Mutating an antibody Fv against a DUF3618 domain-containing protein

The target, a DUF3618 domain-containing protein from a Nocardioidaceae bacterium: MTDSVEAELRAQLRESSRKVREVVDSAKAAHQPGGLRSALREAVQRRETAQHQLDRHLRSHRATPRMGG

The starting Fv, numbered sequentially along each chain: VH: QVQLQQPGAELVKPGASVKLSCKASGYTFTNYYINWVKQRPGQGLEWIGNIFPAFDSTHYNEKFKNKATLTVDTSSSTAYMQLSSLTSDDSAVYYCANQLDVPAYWGQGTLVTVSA VL: DIVMTQAAPSVPVTPGESVSISCRSSKSLLNSNGNTYLYWFLQRPGQSPQLLIYRVSNRFSGVPDRFSGSGSGTAFTLRISRVEAEDVGVYYCLQDVNDPFTFGAGTKLELK

In silico complex, binder last:
Amino acid sequence: MTDSVEAELRAQLRESSRKVREVVDSAKAAHQPGGLRSALREAVQRRETAQHQLDRHLRSHRATPRMGG
Amino acid sequence: QVQLQQPGAELVKPGASVKLSCKASGYTFTNYYINWVKQRPGQGLEWIGNIFPAFDSTHYNEKFKNKATLTVDTSSSTAYMQLSSLTSDDSAVYYCANQLDVPAYWGQGTLVTVSA
Amino acid sequence: DIVMTQAAPSVPVTPGESVSISCRSSKSLLNSNGNTYLYWFLQRPGQSPQLLIYRVSNRFSGVPDRFSGSGSGTAFTLRISRVEAEDVGVYYCLQDVNDPFTFGAGTKLELK
Repeated sequence: MTDSVEAELRAQLRESSRKVREVVDSAKAAHQPGGLRSALREAVQRRETAQHQLDRHLRSHRATPRMGG
Repeated sequence: QVQLQQPGAELVKPGASVKLSCKASGYTFTNYYINWVKQRPGQGLEWIGNIFPAFDSTHYNEKFKNKATLTVDTSSSTAYMQLSSLTSDDSAVYYCANQLDVPAYWGQGTLVTVSA
Repeated sequence: DIVMTQAAPSVPVTPGESVSISCRSSKSLLNSNGNTYLYWFLQRPGQSPQLLIYRVSNRFSGVPDRFSGSGSGTAFTLRISRVEAEDVGVYYCLQDVNDPFTFGAGTKLELK
């Protein structure tokens, strides 16, 4: 069973991961990586924050059953 | 703490291929480009290309697109560069460097020597 | 390709003096986002390049404040005040505003 906090944190992780892919795909298509460096750094930092928050939540709730994956 | 580990040297014959490794530690491997850079003896630095490991997204300097192939193994946090059809012009030190924003951390380089 | 030119192949210096190293680009390194993508590296003998300065004037972590960068558009300068023996090596500028990334040919700092 996934609690509502876990579900929200997983949603934030999915969206931040989508943003990272979007920036990388844009940089490849444009051949102009300099213009996208700040966007990439920001997107990666958001994803790392989301991952950290999810990991902390899951450690705090070890007794809570976890759905696979 | 961030480290990029490369073998010190490779001795190879003309016409052969070589696969150079760059093993990363101390950071989240999939979130940083790995750049590859060539330095011939007594000469400057040339950018070969890069790869974003999470998506296998590659960019090549046109000069090297028929020479180098960039790959990664995310399970071992290792980037690879294969150099094909080696000639004496390929004798050089090859560096890997990570880059999210800035190309801050570099491996120690692998000296490739192409000799009969 | 953006050509990066370091006109001086070497610069002799006495320890304690200050020196400037120049780099020019064939095209502006200013991006529409307001950032200028010019870097400085030092390669000491037998070592890999190490980052000194990014985006013209920002010192990378651990780089002494005697290193400073300046410039805009197509003309850039690295200044080293009070040169020390460990500053010996080859200095490269780099642009990564457009593919392919390109380096200058290098300027060797030598003690007199």

All structures and binding outcomes here are computed predictions, not measurements.

1. Light-chain D99 rests against target H31 and P33, with a backbone hydrogen bond to H31. How would D99R change engagement with the target? Predicted engagement weakens greatly. Arginine keeps P33 and bonds to the backbone of target A27, but heavy-chain T58 loses its bond to target K28. A positive charge may be unwelcome so near that lysine.

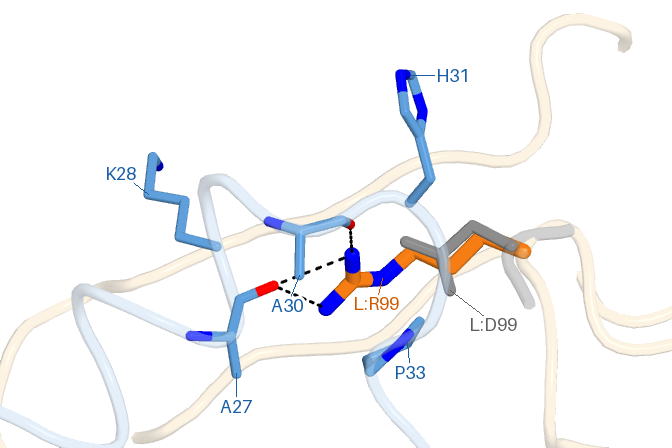
Light-chain D99R near target A27, K28, H31 and P33, with the old side chain gray, the new one orange and target residues blue. Only one of the repeated predictions is pictured each time, with dashes for its possible hydrogen bonds; the text follows the consensus of the predictions, so the two can differ.

2. Heavy-chain F52 lies against target V20, V24 and L40. What is the expected affinity change for F52M? A decrease. The Fv adopts a different pose, with methionine touching target L36 instead. A flexible side chain probably braces this hydrophobic patch less well than a rigid ring.

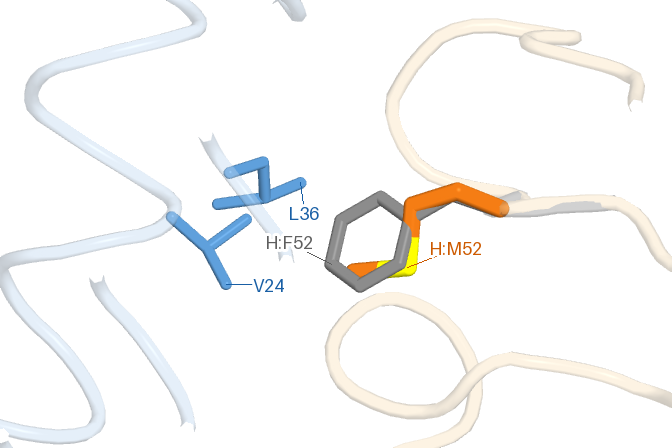
Heavy-chain F52M near target V24 and L36, with the old binder overlaid on the new pose.

3. Heavy-chain Y33 also contacts target L40. How does Y33S alter recognition of the target? Predicted recognition worsens sharply, and no reliable pose emerges. Serine is presumably too small to cover the leucine.

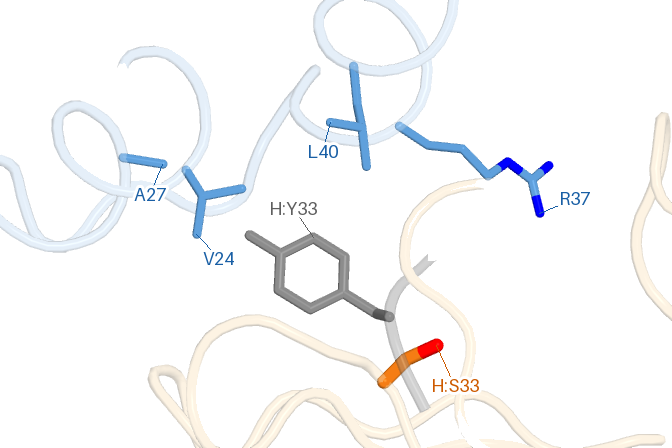
Heavy-chain Y33S near target V24, A27, R37 and L40.

4. Besides heavy-chain F52 on its hydrophobic patch, light-chain Y37 touches target G34 and R37, bonding to the G34 backbone, and light-chain F101 meets target P33. How would heavy-chain F52K + light-chain Y37L + light-chain F101I change engagement? It is predicted to weaken severely, leaving the pose uncertain. Lysine among hydrophobic residues is a plausible cause, though not an isolated one. The starting design remains the running best.

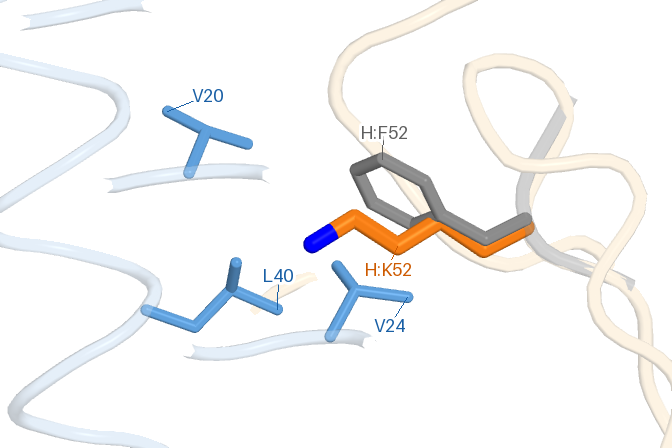
Heavy-chain F52K near target V20, V24 and L40, with the variant overlaid on the earlier pose.

5. What affinity change is expected from light-chain Y37L alone, replacing the tyrosine beside target G34 and R37? An increase, making this the running best. Leucine keeps contact with G34, while light-chain N31 takes over the bond to its backbone. The smaller side chain may let this glycine-rich stretch settle closer.

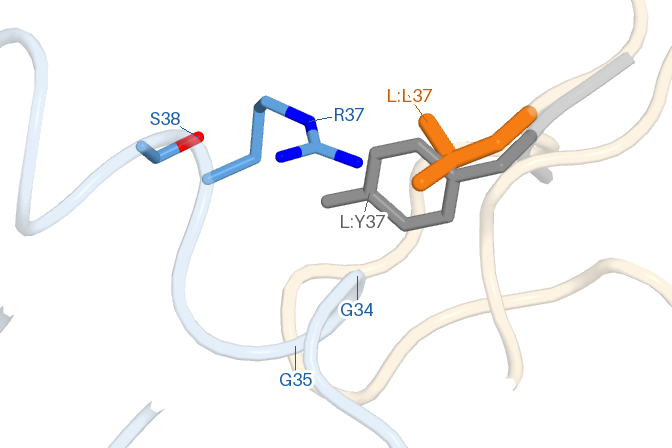
Light-chain Y37L near target G34, G35, R37 and S38.

6. Light-chain D99 still bonds to the target H31 backbone and touches P33. How does D99W alter recognition? Predicted recognition improves, and the mutation is carried forward. Tryptophan lies on P33 and bonds to the A27 backbone. Light-chain S32 and V97 now engage target Q32, and light-chain Y39 bonds to target R37. Arginine also reached A27 and P33, so the advantage may lie in a broad, uncharged ring.

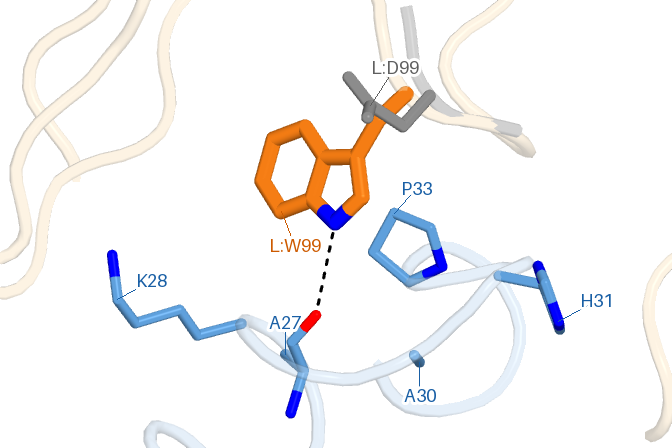
Light-chain D99W near target A27, A30, H31 and P33.

7. Heavy-chain D56 has no lasting contact, light-chain N31 lies along target G34 and G35, and light-chain W99 spans target A27 and P33. How would heavy-chain D56G + light-chain N31D + light-chain W99N change engagement? Modelled engagement falls steeply. G56 stays out of contact, D31 loses the G34 bond, and N99 only grazes target H31 and P33. Aspartate's inability to donate that bond and the missing ring could both contribute.

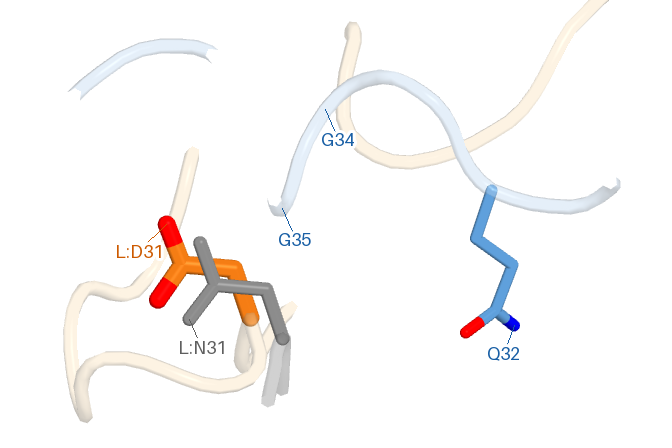
Light-chain N31D near target Q32, G34 and G35.

8. What is the expected affinity change for heavy-chain Y33V, at the tyrosine covering target L40? A large decrease, with no dependable pose. Since valine and serine both fare badly, the position seems to need the ring's size, beyond mere hydrophobicity.

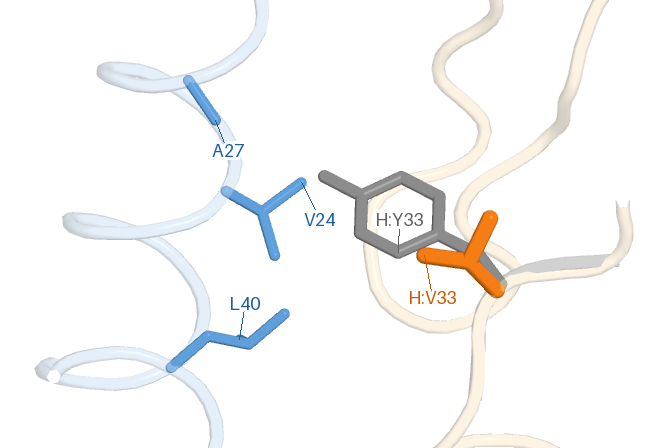
Heavy-chain Y33V near target V24, A27 and L40, with the variant overlaid on the earlier pose.

9. Light-chain V97 touches target Q32 and pairs with G34 backbone to backbone. How does V97S alter recognition? Predicted recognition is essentially unchanged, so the running best stands. The G34 bond survives, probably because it needs no particular side chain. Light-chain S32 and Y39 lose their bonds, while light-chain W99 gains one to the target A30 backbone.

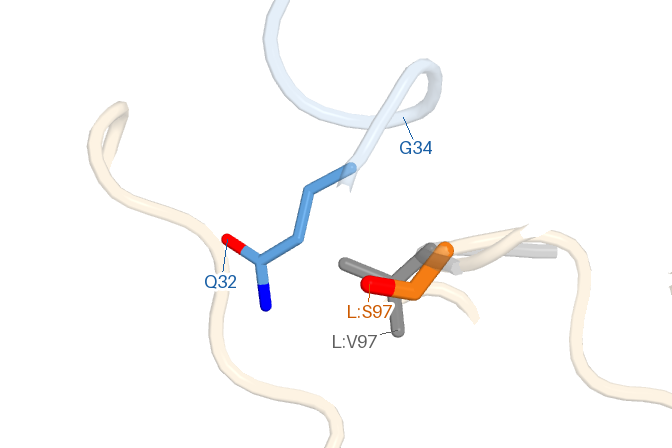
Light-chain V97S near target Q32 and G34.

10. Light-chain L30 and N33 only brush target Q32 and G35 respectively, while light-chain W99 holds target A27 and P33. How would L30S + N33L + W99M change engagement? Predicted engagement is much weaker. S30 makes no lasting contact, L33 skims target S38, and M99 keeps P33 but exchanges the A27 bond for one to H31. Losing tryptophan may matter, but the mutations' effects cannot be separated.

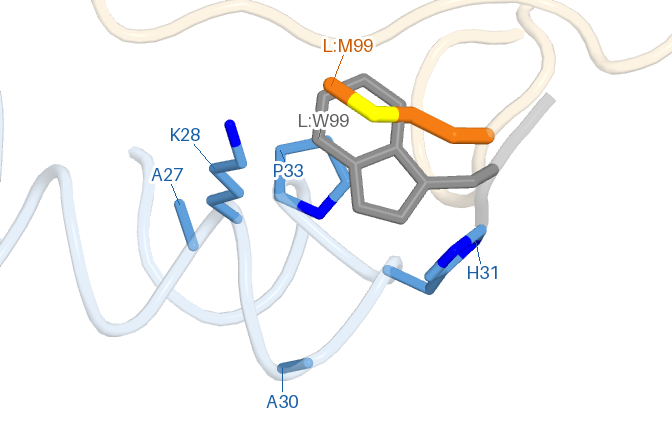
Light-chain W99M near target A27, A30, H31 and P33.

11. Heavy-chain N31 touches target V44 and bonds to E48, heavy-chain F55 covers target V20, R21 and V24, and light-chain V97 meets target Q32 and G34. What affinity change is expected for heavy-chain N31D + heavy-chain F55K + light-chain V97S? A steep decrease, without a trustworthy pose. V97S was tolerated alone, which points toward the new charges: aspartate near E48, lysine near R21, or both.

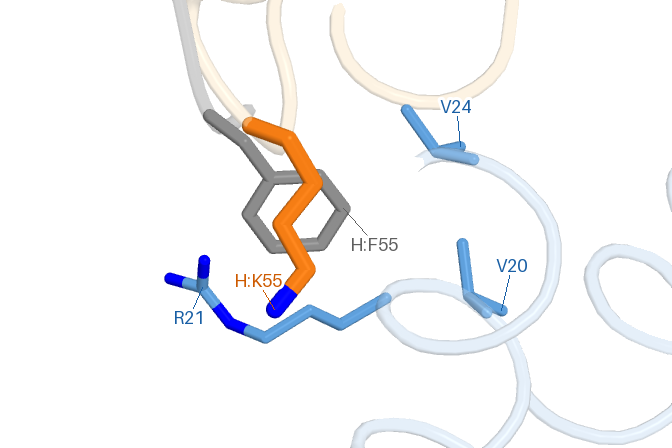
Heavy-chain F55K near target V20, R21 and V24, with the variant overlaid on the earlier pose.

12. Heavy-chain T30 has no stable contact, heavy-chain N31 meets target V44 and E48, and light-chain V97 meets target Q32 and G34. How does heavy-chain T30A + heavy-chain N31Y + light-chain V97S alter recognition? Predicted recognition improves, and all three enter the running best. Y31 reaches across target V20, V44 and R47, hydrogen bonding to R47. A30 stays out of contact, S97 keeps the G34 bond, and light-chain N98 gains one to target Q32. Tyrosine's wider reach is a plausible explanation, though it is not tested alone.

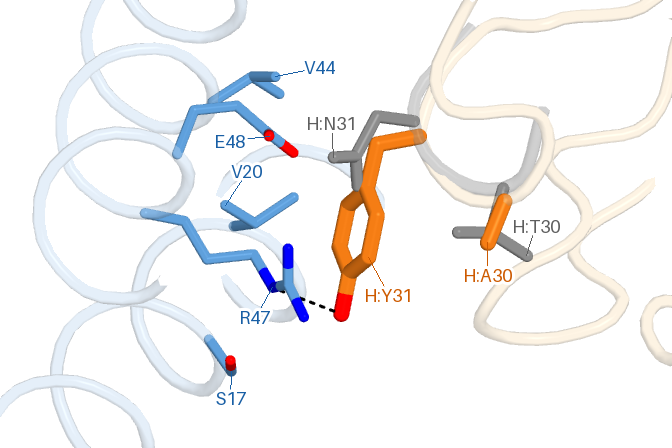
Heavy-chain T30A + N31Y near target V20, V44, R47 and E48.

13. How would light-chain N98G, removing the side chain bonded to target Q32, change engagement? Computed engagement stays about level, and N98 is retained. Glycine only skirts target H31, Q32 and P33, and heavy-chain Y31 slips off target V44. The Q32 bond appears dispensable.

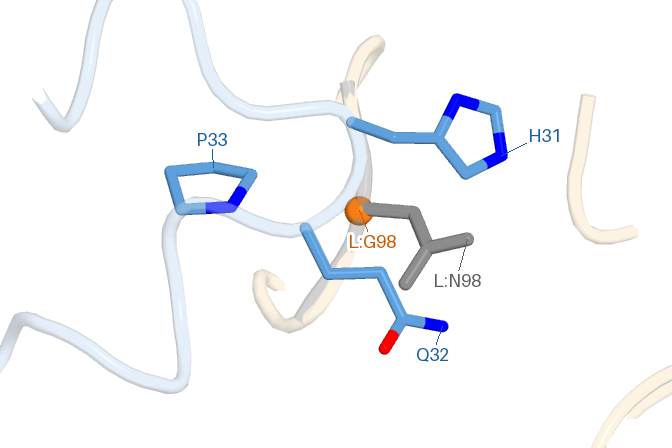
Light-chain N98G near target H31, Q32 and P33.

14. Heavy-chain F55 sits on target V20, R21 and V24. What is the expected affinity change for F55H? None to speak of, so F55 stays. Histidine covers the same residues, suggesting that a more polar flat ring serves about as well.

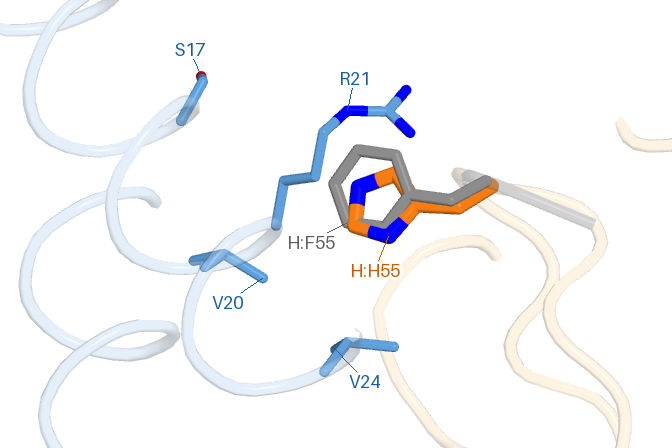
Heavy-chain F55H near target V20, R21 and V24.

15. Heavy-chain S57 lightly touches target V24 and K28. How does S57N alter recognition? Predicted recognition hardly moves, and the mutation is not kept. Asparagine fits against both residues and bonds to target D25. The contacts do not explain the lack of gain.

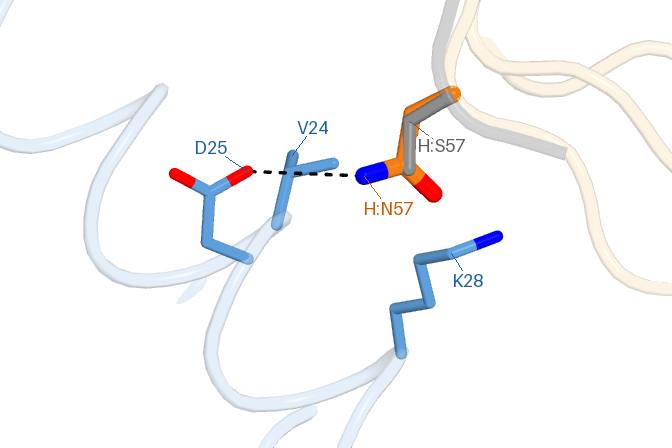
Heavy-chain S57N near target V24, D25 and K28.

16. Light-chain S97 shares a backbone bond with target G34. How would the reversion S97V change engagement? It leaves predicted engagement much the same, and serine stays. Valine makes the same bond, suggesting V97S contributed little in trial 12.

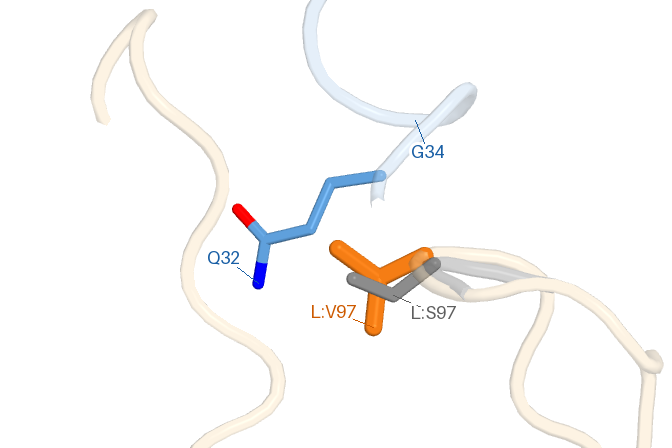
Light-chain S97V near target Q32 and G34.

17. What affinity change is expected for light-chain S97N, at that same link to target G34? Little or none, so the running best holds. The backbone bond persists, although heavy-chain F52 loses touch with target L40. Again the side chain seems secondary.

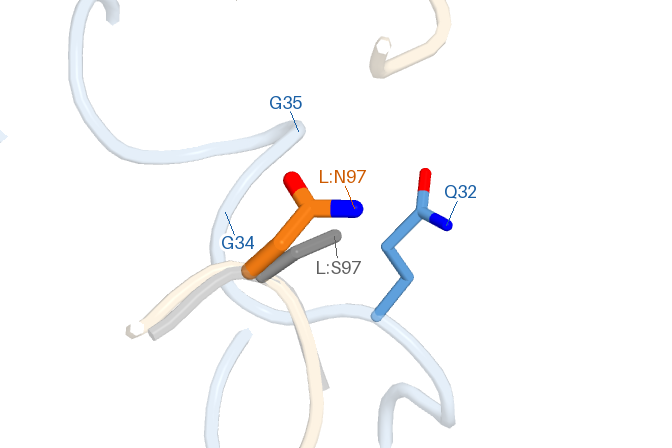
Light-chain S97N near target Q32, G34 and G35.

18. Heavy-chain Y31 spans target V20, V44 and R47, heavy-chain F55 covers target V20, R21 and V24, and light-chain W99 meets target A27, A30 and P33. How does heavy-chain Y31N + heavy-chain F55V + light-chain W99N alter recognition? Predicted recognition worsens greatly. N31 returns to V44 and E48, V55 loses V20, and N99 keeps only P33. Shrinking these aromatic residues together probably strips away too much contact surface.

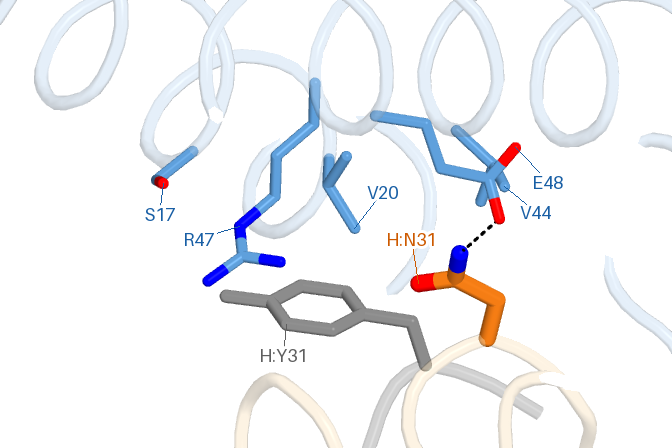
Heavy-chain Y31N near target V20, V44, R47 and E48.

The best design overall comes from trial 12 and carries heavy-chain T30A + N31Y and light-chain Y37L + V97S + D99W. It has a confidently modelled interface and is predicted to bind far better than the start.

Its sequence: VH: QVQLQQPGAELVKPGASVKLSCKASGYTFAYYYINWVKQRPGQGLEWIGNIFPAFDSTHYNEKFKNKATLTVDTSSSTAYMQLSSLTSDDSAVYYCANQLDVPAYWGQGTLVTVSA VL: DIVMTQAAPSVPVTPGESVSISCRSSKSLLNSNGNTLLYWFLQRPGQSPQLLIYRVSNRFSGVPDRFSGSGSGTAFTLRISRVEAEDVGVYYCLQDSNWPFTFGAGTKLELK

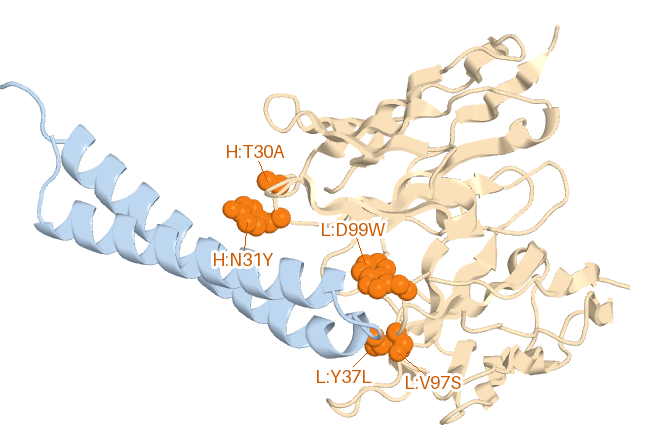
The final complex, with the target pale blue, the binder pale orange and side chains that differ from the start as orange spheres.

On the target's helical patch of V20, V24, L40 and V44, the predictions favor heavy-chain rings: tyrosine at 31 and 33, phenylalanine at 52, and phenylalanine or histidine at 55, with L100 alongside. Along target A27 to G35, they favor light-chain tryptophan at 99, leucine over tyrosine at 37, and hydrogen bonds to the target backbone, such as that from light-chain N31. Light-chain 97 accepts valine, serine or asparagine, and 98 tolerates glycine. Light-chain D96 and heavy-chain D101 form salt bridges with target R37 and R41 respectively, though neither was varied.

The predictions argue against small residues at heavy-chain 33, methionine at heavy-chain 52 and arginine at light-chain 99. On the weaker evidence of combined mutations, they also disfavor lysine on the hydrophobic patch, aspartate at position 31 of either chain, and giving up light-chain W99.